The target is a YhcG PDDEXK nuclease domain-containing protein from Bacteroidota, possibly just one domain of it. The site is a largely hydrophobic face of its strands, together with nearby loops and a C-terminal helix.

Target sequence: MGHGFCFEARQKRILIDEDYFFADLVFYHRILKCHVIVELKIDKFRHEYASQLNMYLNYFKAEVMQPDDNPPIGTLLCTEKGDTLVKYATAGLDPNIFVQKYMIELPSEEEIKEFIASSNY

The starting design, a two-helix minibinder of 63 residues: NAYKRAIKILLKYIMMYAMIYIKYKKAEEEGDEERKKRYEELMKMVPEKADEEILKVLEEALN

The predicted pose of the binder on its target:
Amino acid sequence: MGHGFCFEARQKRILIDEDYFFADLVFYHRILKCHVIVELKIDKFRHEYASQLNMYLNYFKAEVMQPDDNPPIGTLLCTEKGDTLVKYATAGLDPNIFVQKYMIELPSEEEIKEFIASSNY
Amino acid sequence: NAYKRAIKILLKYIMMYAMIYIKYKKAEEEGDEERKKRYEELMKMVPEKADEEILKVLEEALN
Repeated sequence: MGHGFCFEARQKRILIDEDYFFADLVFYHRILKCHVIVELKIDKFRHEYASQLNMYLNYFKAEVMQPDDNPPIGTLLCTEKGDTLVKYATAGLDPNIFVQKYMIELPSEEEIKEFIASSNY
Repeated sequence: NAYKRAIKILLKYIMMYAMIYIKYKKAEEEGDEERKKRYEELMKMVPEKADEEILKVLEEALN
């Protein structure tokens, strides 16, 4: 059994036209052969977050991924999202952009352990 | 279709990893080394579980 999931960076610094941008988490998955770029926001979804993530995916396609890699995947984690706003903000952008809602009340250590255990449903 | 299912699994585990990462950062800010270490260990376990489920889905698609 191989190790597919490779953590690559926290706060990945990206330089474009002398401006610095930071991706919160970056993974490479050896089985899926793609980078995963994670943006973790402490507030509700804003359309600017989608365009920023789309820019990061384009950067990875052009400057980072190898020829035999699959296209990168981007996920944007927000505390709230409006489904219609997400739909319009991501229309025409990279189809590998996923917007997910997480609860401000984070899981306890015991809930995390249950999730990891085979019986975590 | 198997690839799309694998991505859904990946995103589920990425979400859990990110939530643990938030707790890890808070423990680090508070100087709580015991909690910081526990969260760091949990963050190592999440990818292993993700790989198990992803491999299972991809293996089923080969047959």

Every structure and binding effect here comes from computation rather than measurement. Each trial alters the best design so far, called the template.

## Trial 1

Binder Leu10 touches target Phe5 and Leu32, Leu11 touches target Thr75 and Phe98, and Lys49 meets target Ile116. If only improvements are worth keeping, do Leu10 to Phe, Leu11 to Gln and Lys49 to Arg qualify?

Result: They don't; predicted binding is flat. Phe10 adds target Tyr28, His29 and Val36, and Arg49 hydrogen-bonds to the target's C-terminal end. These gains may offset Gln11's looser packing.

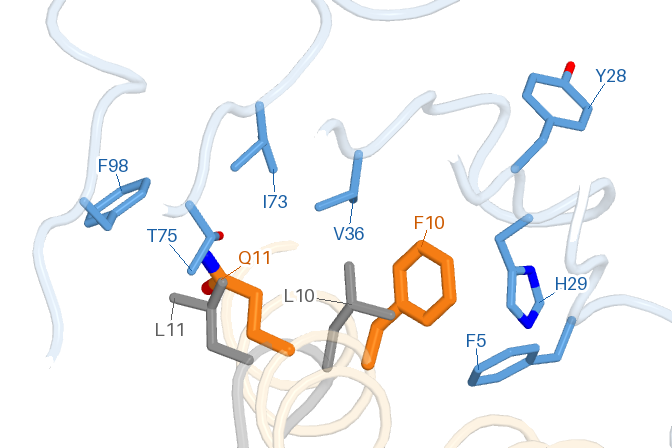
Leu10 to Phe and Leu11 to Gln (old side chains gray, new orange) near target Phe5, His29, Thr75 and Phe98 (blue). In every panel, a dashed line is a polar contact in that particular model; a bond that most other predictions lack is treated as absent in the text.

## Trial 2

Binder Met16 contacts target Pro107, Ile112 and Phe115, Tyr17 lies on target Leu25 and Phe27, and Pro47 meets target Phe5. Do Met16 to Leu, Tyr17 to Trp and Pro47 to Ala compromise recognition?

Result: No, predicted recognition improves, and this becomes the template. Trp17 adds target Phe5 and Phe7, Ala47 keeps proline's contact, and Leu16 has no steady partner. The larger ring plausibly covers the aromatic strands better, though its effect is not isolated.

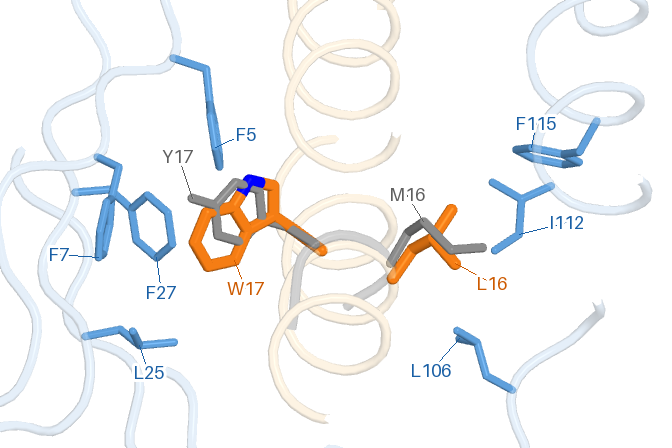
Tyr17 to Trp and Met16 to Leu, with target Phe5, Phe7, Phe27 and Phe115.

## Trial 3

Binder Ile7 touches target Ile73 and Phe98, Ile22 touches target Leu40 and Tyr102, and Glu52 grazes target Tyr121. True or false: a variant with Ile7 to Val, Ile22 to His and Glu52 to Met would outperform the template?

Result: False, the two are predicted to tie. Val7 keeps both partners, while His22 hydrogen-bonds to target Tyr102, perhaps compensating for leaving Leu40.

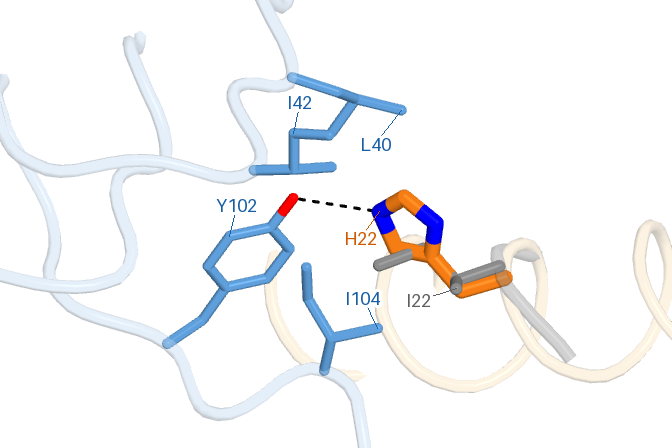
Ile22 to His, with target Leu40, Tyr102 and Ile104.

## Trial 4

Binder Tyr13 rests on target Phe115 and Tyr39 on target Glu109, while Tyr21 hydrogen-bonds to target Arg10 and touches Leu25. What happens with Tyr13 to Phe, Tyr21 to Val and Tyr39 to Arg?

Result: Predicted binding deteriorates sharply. All three positions disengage, and binder Trp17 loses target Phe5 and Phe7. Valine offers the arginine no polar partner, which may contribute.

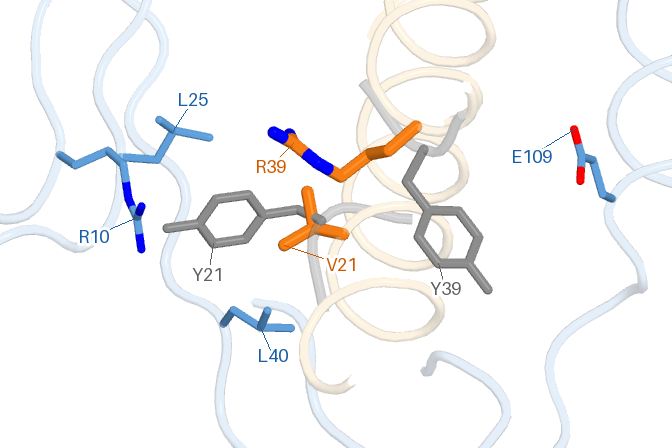
Tyr21 to Val and Tyr39 to Arg, with target Arg10, Leu25 and Glu109.

## Trial 5

Binder Leu11 sits against target Thr75 and Phe98, Tyr39 against target Glu109, and Lys49 against target Ile116 and Ser119. Do Leu11 to His, Tyr39 to Asn and Lys49 to Gln qualify as an improvement?

Result: They don't; computed binding falls steeply. His11 hydrogen-bonds to target Thr75, but Asn39 and Gln49 largely withdraw. A polar ring on hydrophobic strands and a looser second helix could both cost.

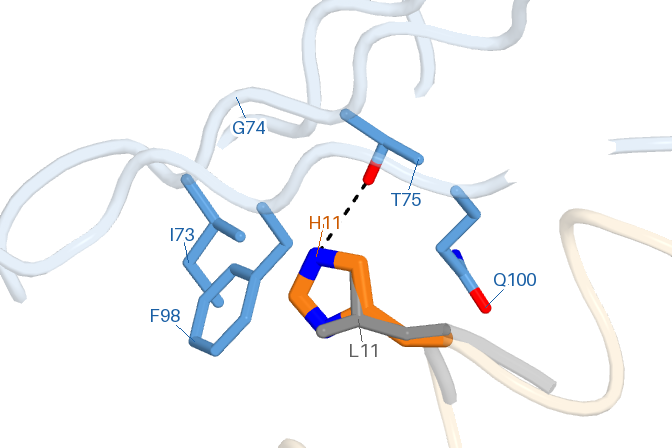
Leu11 to His, with target Thr75 and Phe98.

## Trial 6

Binder Lys12, Lys25 and Glu48 only brush target Gln100, Arg10 and His3, respectively. Do Lys12 to Arg, Lys25 to Phe and Glu48 to Leu compromise recognition?

Result: No, modelled recognition is unaffected. Arg12 reaches target Tyr121 and Phe25 leans on target Arg10, which loses its salt bridge to binder Glu28. These peripheral changes may cancel.

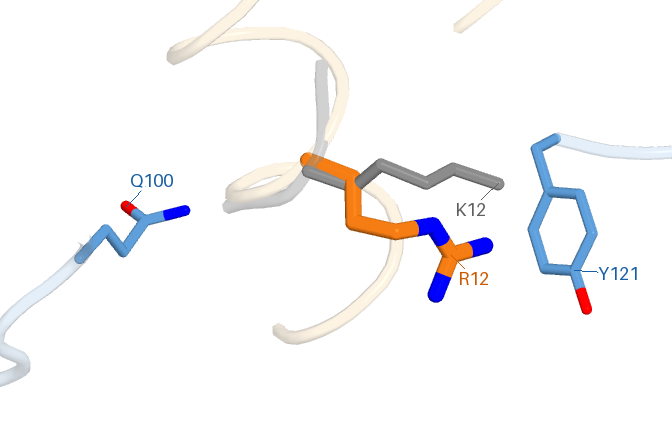
Lys12 to Arg, with target Gln100 and Tyr121.

## Trial 7

Binder Leu10 touches target Phe5 and Leu32, Lys12 grazes target Gln100, and Tyr21 engages target Arg10 and Leu25. True or false: Leu10 to Met, Lys12 to Glu and Tyr21 to Thr would beat the template?

Result: False, the variant is predicted to underperform. Met10 reaches further, but Thr21 loses its partners and binder Trp17 again leaves target Phe5 and Phe7. As in trial 4, a short, neutral residue 21 seems a poor match for target Arg10.

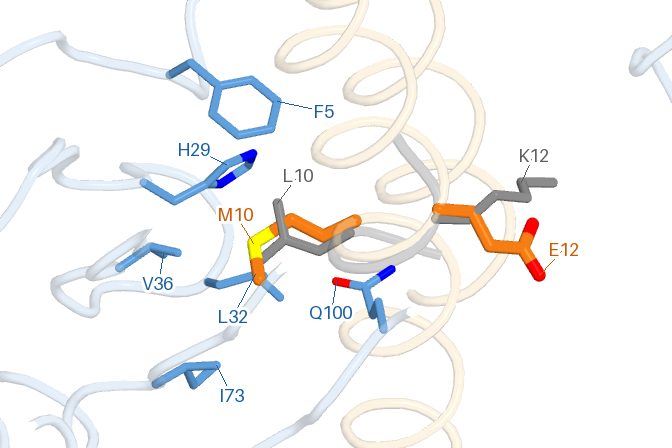
Leu10 to Met and Lys12 to Glu, with target Phe5, Leu32 and Gln100.

## Trial 8

Binder Ile20, Tyr39 and Lys56 contact target Ile112, Glu109 and Tyr121, respectively. What happens with Ile20 to Thr, Tyr39 to Lys and Lys56 to Glu?

Result: Binding is expected to stay level. All three contacts disappear, suggesting that they are dispensable and that losing Tyr39 does not alone explain trials 4 and 5.

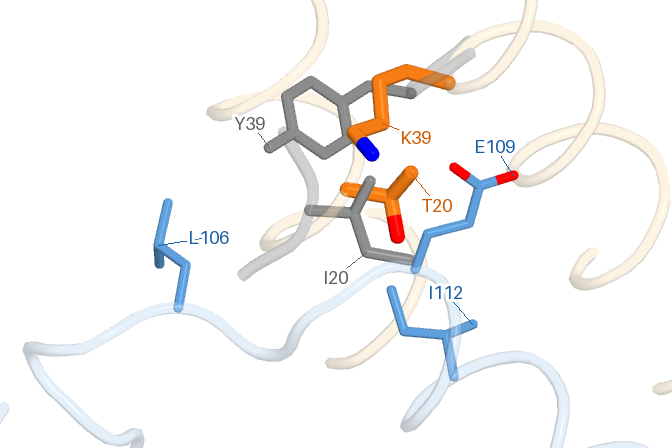
Ile20 to Thr and Tyr39 to Lys, with target Glu109 and Ile112.

## Trial 9

Binder Leu10 lies against target Phe5 and Leu32, Met45 meets target Ile116, and Glu52 skims target Tyr121. On a budget reserved for improvements, do Leu10 to Ile, Met45 to Pro and Glu52 to Gln qualify?

Result: They don't; predicted binding goes down. Ile10 trades target Phe5 for His29 and Val36. Pro45 keeps its contact but, lacking a backbone hydrogen-bond donor, may strain the second helix.

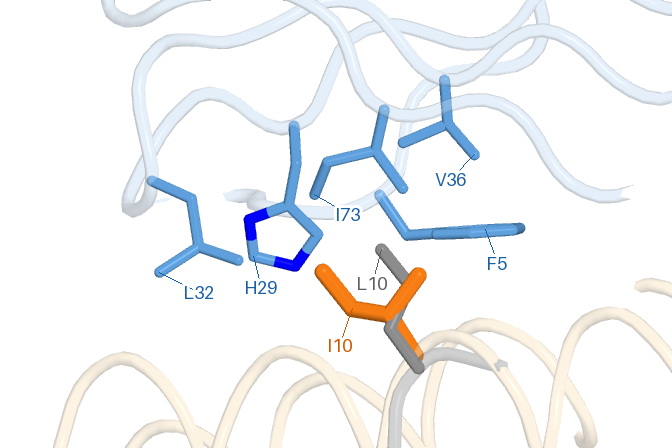
Leu10 to Ile, with target Phe5, His29 and Val36.

## Trial 10

Binder Leu10 contacts target Phe5 and Leu32, Lys23 touches target Leu106, and Arg38 forms a salt bridge with target Glu109. Do Leu10 to Glu, Lys23 to Arg and Arg38 to Trp compromise recognition?

Result: Yes, predicted recognition suffers. Glu10 hydrogen-bonds to target His29, and Trp38 replaces the salt bridge with a hydrogen bond and packing. Placing a charge among hydrophobic residues probably costs more than its new bond repays.

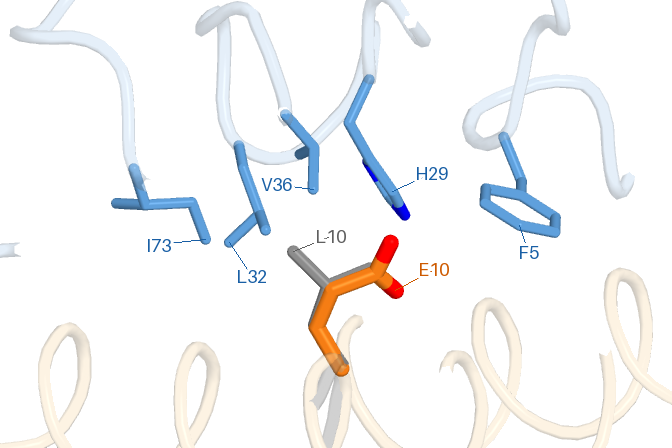
Leu10 to Glu, with target Phe5, His29 and Leu32.

## Trial 11

Binder Leu11 covers target Thr75 and Phe98, Ile22 meets target Leu40 and Tyr102, and Glu28 pairs with target Arg10. True or false: Leu11 to Asp, Ile22 to Gln and Glu28 to Lys would outdo the template?

Result: False, predicted binding is far weaker. Asp11 hydrogen-bonds to target Thr75 and Gln100, Gln22 nearly detaches, and the salt bridge goes. Stripping water from a carboxylate beside target Phe98 is a likely penalty.

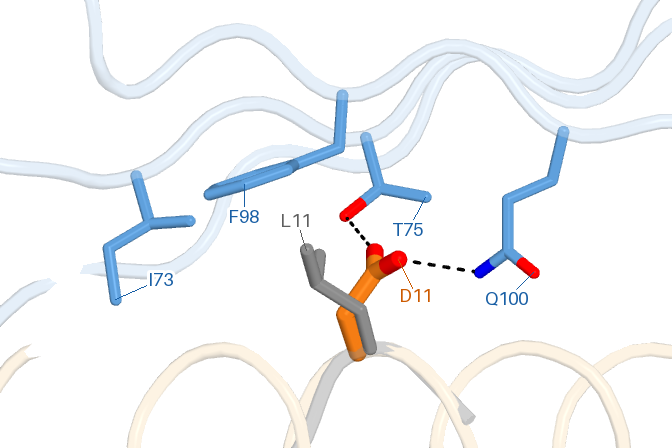
Leu11 to Asp, with target Thr75, Phe98 and Gln100.

## Trial 12

Binder Ile14 nestles among target Phe5, Val36 and Val38, Glu28 pairs with target Arg10, and Met45 touches target Ile116. What happens with Ile14 to Arg, Glu28 to Gln and Met45 to Leu?

Result: Modelled binding deteriorates greatly. Arg14 lies against target Phe5, Phe27 and Val38, binder Trp17 loses most of its partners, and Gln28 and Leu45 largely disengage. A long, charged side chain probably disrupts the hydrophobic centre.

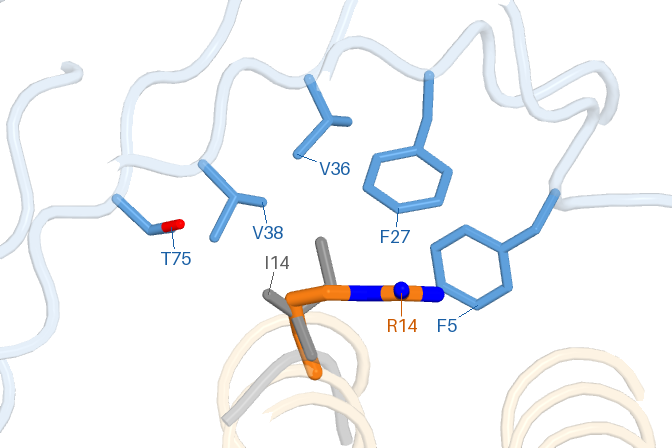
Ile14 to Arg, with target Phe5, Phe27, Val36 and Val38.

## Trial 13

Binder Ile22 contacts target Leu40 and Tyr102, Met45 meets target Ile116, and Glu52 brushes target Tyr121. Do Ile22 to Met, Met45 to Gln and Glu52 to Asp earn a place by improving binding?

Result: They don't; computed binding is flat. Met22 adds target Leu106 and Gln45 still reaches target Ile116, so the packing appears roughly equivalent.

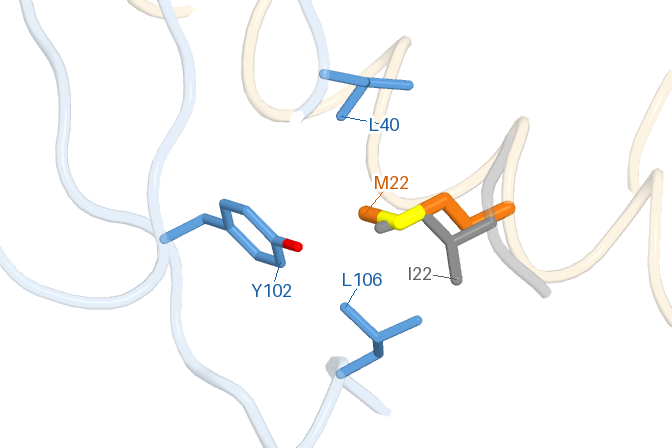
Ile22 to Met, with target Leu40, Tyr102 and Leu106.

## Trial 14

Binder Leu11 touches target Thr75 and Phe98, and Glu53 touches target Tyr121. Binder Asp51 hydrogen-bonds to target His29 and the backbone of Gly4 and Phe5. Do Leu11 to Asn, Asp51 to Ser and Glu53 to Asp compromise recognition?

Result: Yes, recognition is predicted to weaken. Ser51 preserves those hydrogen bonds and Asn11 adds one to target Thr75, while Asp53 loosens. Lost hydrophobicity at binder position 11 or lost charge at 51 could be responsible.

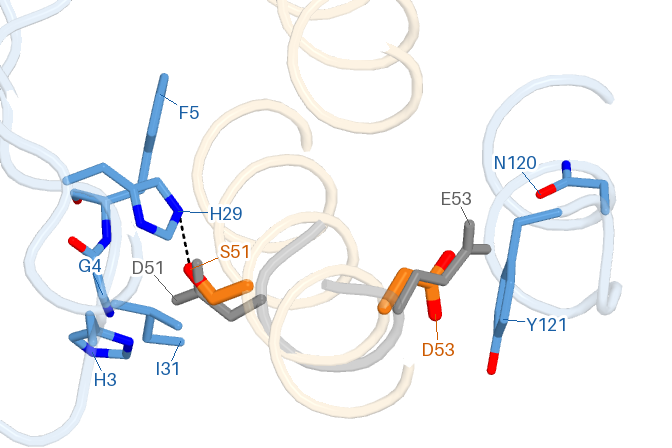
Asp51 to Ser and Glu53 to Asp, with target Gly4, Phe5, His29 and Tyr121.

## Trial 15

Binder Ile7 rests on target Ile73 and Phe98, Leu10 on target Phe5 and Leu32, and Glu53 on target Tyr121. True or false: Ile7 to Tyr, Leu10 to Trp and Glu53 to Asp would outperform the template?

Result: False, the variant is predicted to fall far short. Its placement is too uncertain for contacts to explain why. Two bulky rings a helical turn apart may crowd the interface.

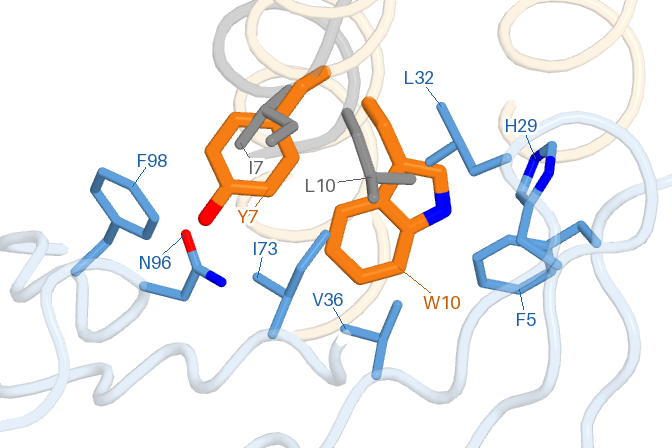
Leu10 to Trp and Ile7 to Tyr, with target Phe5, Leu32, Ile73 and Phe98.

## Trial 16

Binder Leu10 meets target Phe5 and Leu32, Met15 touches target Tyr102, and Leu58 grazes target Ile31 and Leu32. What happens with Leu10 to Asn, Met15 to Ala and Leu58 to Ile?

Result: Predicted binding drops heavily. Asn10 keeps leucine's neighbours, while Ala15 loses target Tyr102 and scarcely reaches Leu77 and Gln100. Both substitutions remove hydrophobic surface from the first helix, a likely cause.

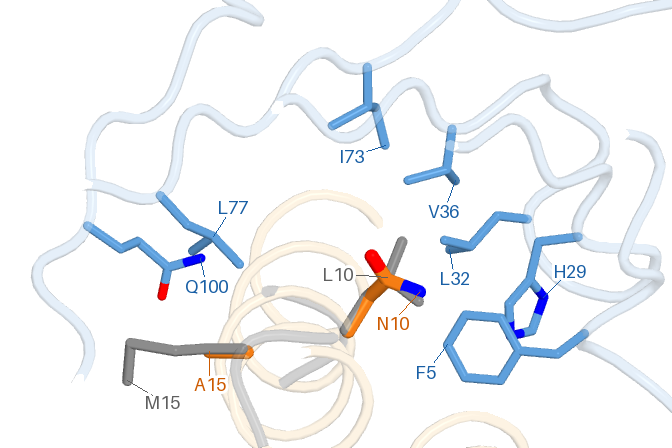
Leu10 to Asn and Met15 to Ala, with target Phe5, Leu32, Leu77 and Gln100.

## Trial 17

Binder Met15 touches target Tyr102, Tyr21 engages target Arg10 and Leu25, and Lys26 has no steady partner. With room only for improvements, do Met15 to Phe, Tyr21 to Asp and Lys26 to Arg qualify?

Result: They qualify; predicted binding goes up, and this becomes the template. Phe15 spans target Leu77, Gln100, Lys101 and Tyr102, Asp21 forms a salt bridge with target Arg10, and Arg26 stays free. Broader packing and charge pairing may both help: aspartate is short like valine and threonine, but complements the arginine.

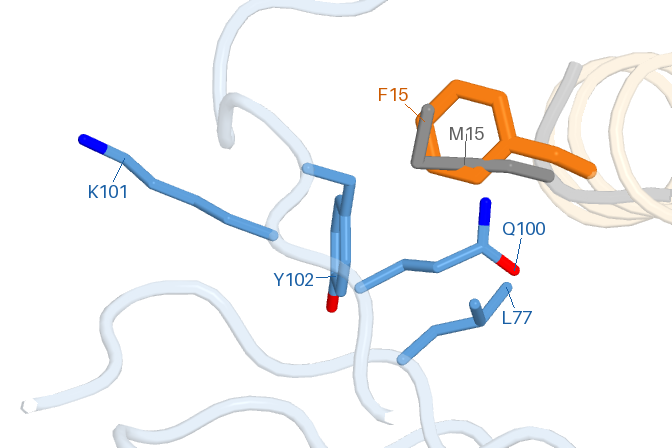
Met15 to Phe, with target Leu77, Gln100, Lys101 and Tyr102.

## Trial 18

Binder Lys12 now rests on target Phe115, Arg38 pairs with target Glu109, and Glu60 makes no lasting contact. Do Lys12 to Arg, Arg38 to Lys and Glu60 to Asp compromise recognition?

Result: No, computed recognition is unaffected. Arg12 and Lys38 only skim their partners, and binder Tyr39 leaves target Glu109, suggesting that these contacts contribute little.

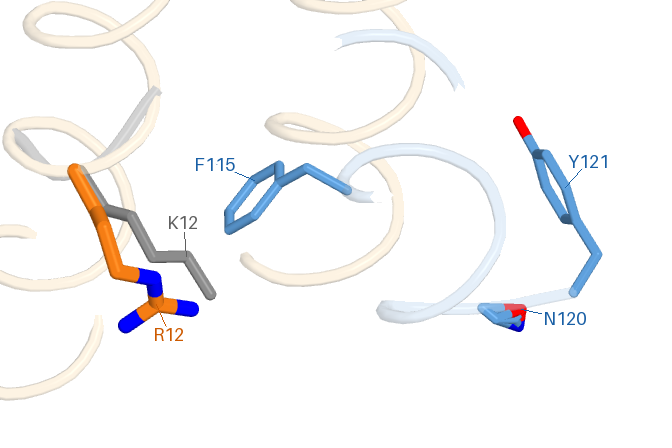
Lys12 to Arg, with target Phe115, Asn120 and Tyr121.

## Trial 19

Binder Arg5 has no steady partner, Ile7 touches target Ile73, and Leu42 contacts target Glu109, Ile112 and Lys113. True or false: Arg5 to Leu, Ile7 to Val and Leu42 to Trp would beat the template?

Result: False, the prediction is a tie. Val7 keeps its contact and Trp42 adds target Ile116. Extra bulk against the target's helix seems to bring little.

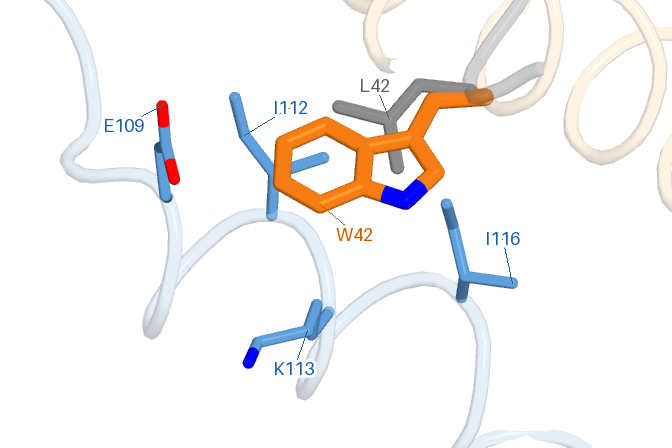
Leu42 to Trp, with target Glu109, Ile112, Lys113 and Ile116.

## What does this target want?

The best design comes from trial 17, and its predicted binding is far better than the starting design's, with a confidently modelled interface. It carries Met16 to Leu, Tyr17 to Trp and Pro47 to Ala from trial 2, plus Met15 to Phe, Tyr21 to Asp and Lys26 to Arg.

Final sequence: NAYKRAIKILLKYIFLWAMIDIKYKRAEEEGDEERKKRYEELMKMVAEKADEEILKVLEEALN

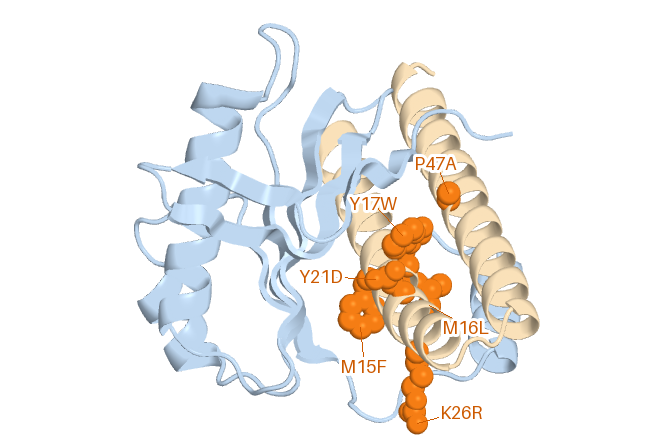
The final complex, with the target pale blue, the binder pale orange and side chains that differ from the start as orange spheres.

Because substitutions come in groups, preferences at single positions are inferences. The predictions favor a hydrophobic first helix lying across the target's strands, with medium-sized side chains at binder positions 7, 10, 11 and 14. They favor aromatic rings alongside: Phe15 by target Leu77 and Tyr102, and Trp17 over target Phe5, Phe7 and Phe27. Around this centre, they favor binder Asp21 opposite target Arg10, and retaining binder Asp51 against the target's N-terminal backbone and His29. Binder positions 20, 22, 38, 39 and 42 appear more forgiving.

The predictions disfavor charge at binder positions 10, 11 and 14, even where new hydrogen bonds form. Neutral polar residues at 10 or 11 also look risky, although Gln11 occurs in a tie. The other things to avoid are large rings at 7 and 10 together, alanine at 15, a short neutral residue at 21, and proline at 45.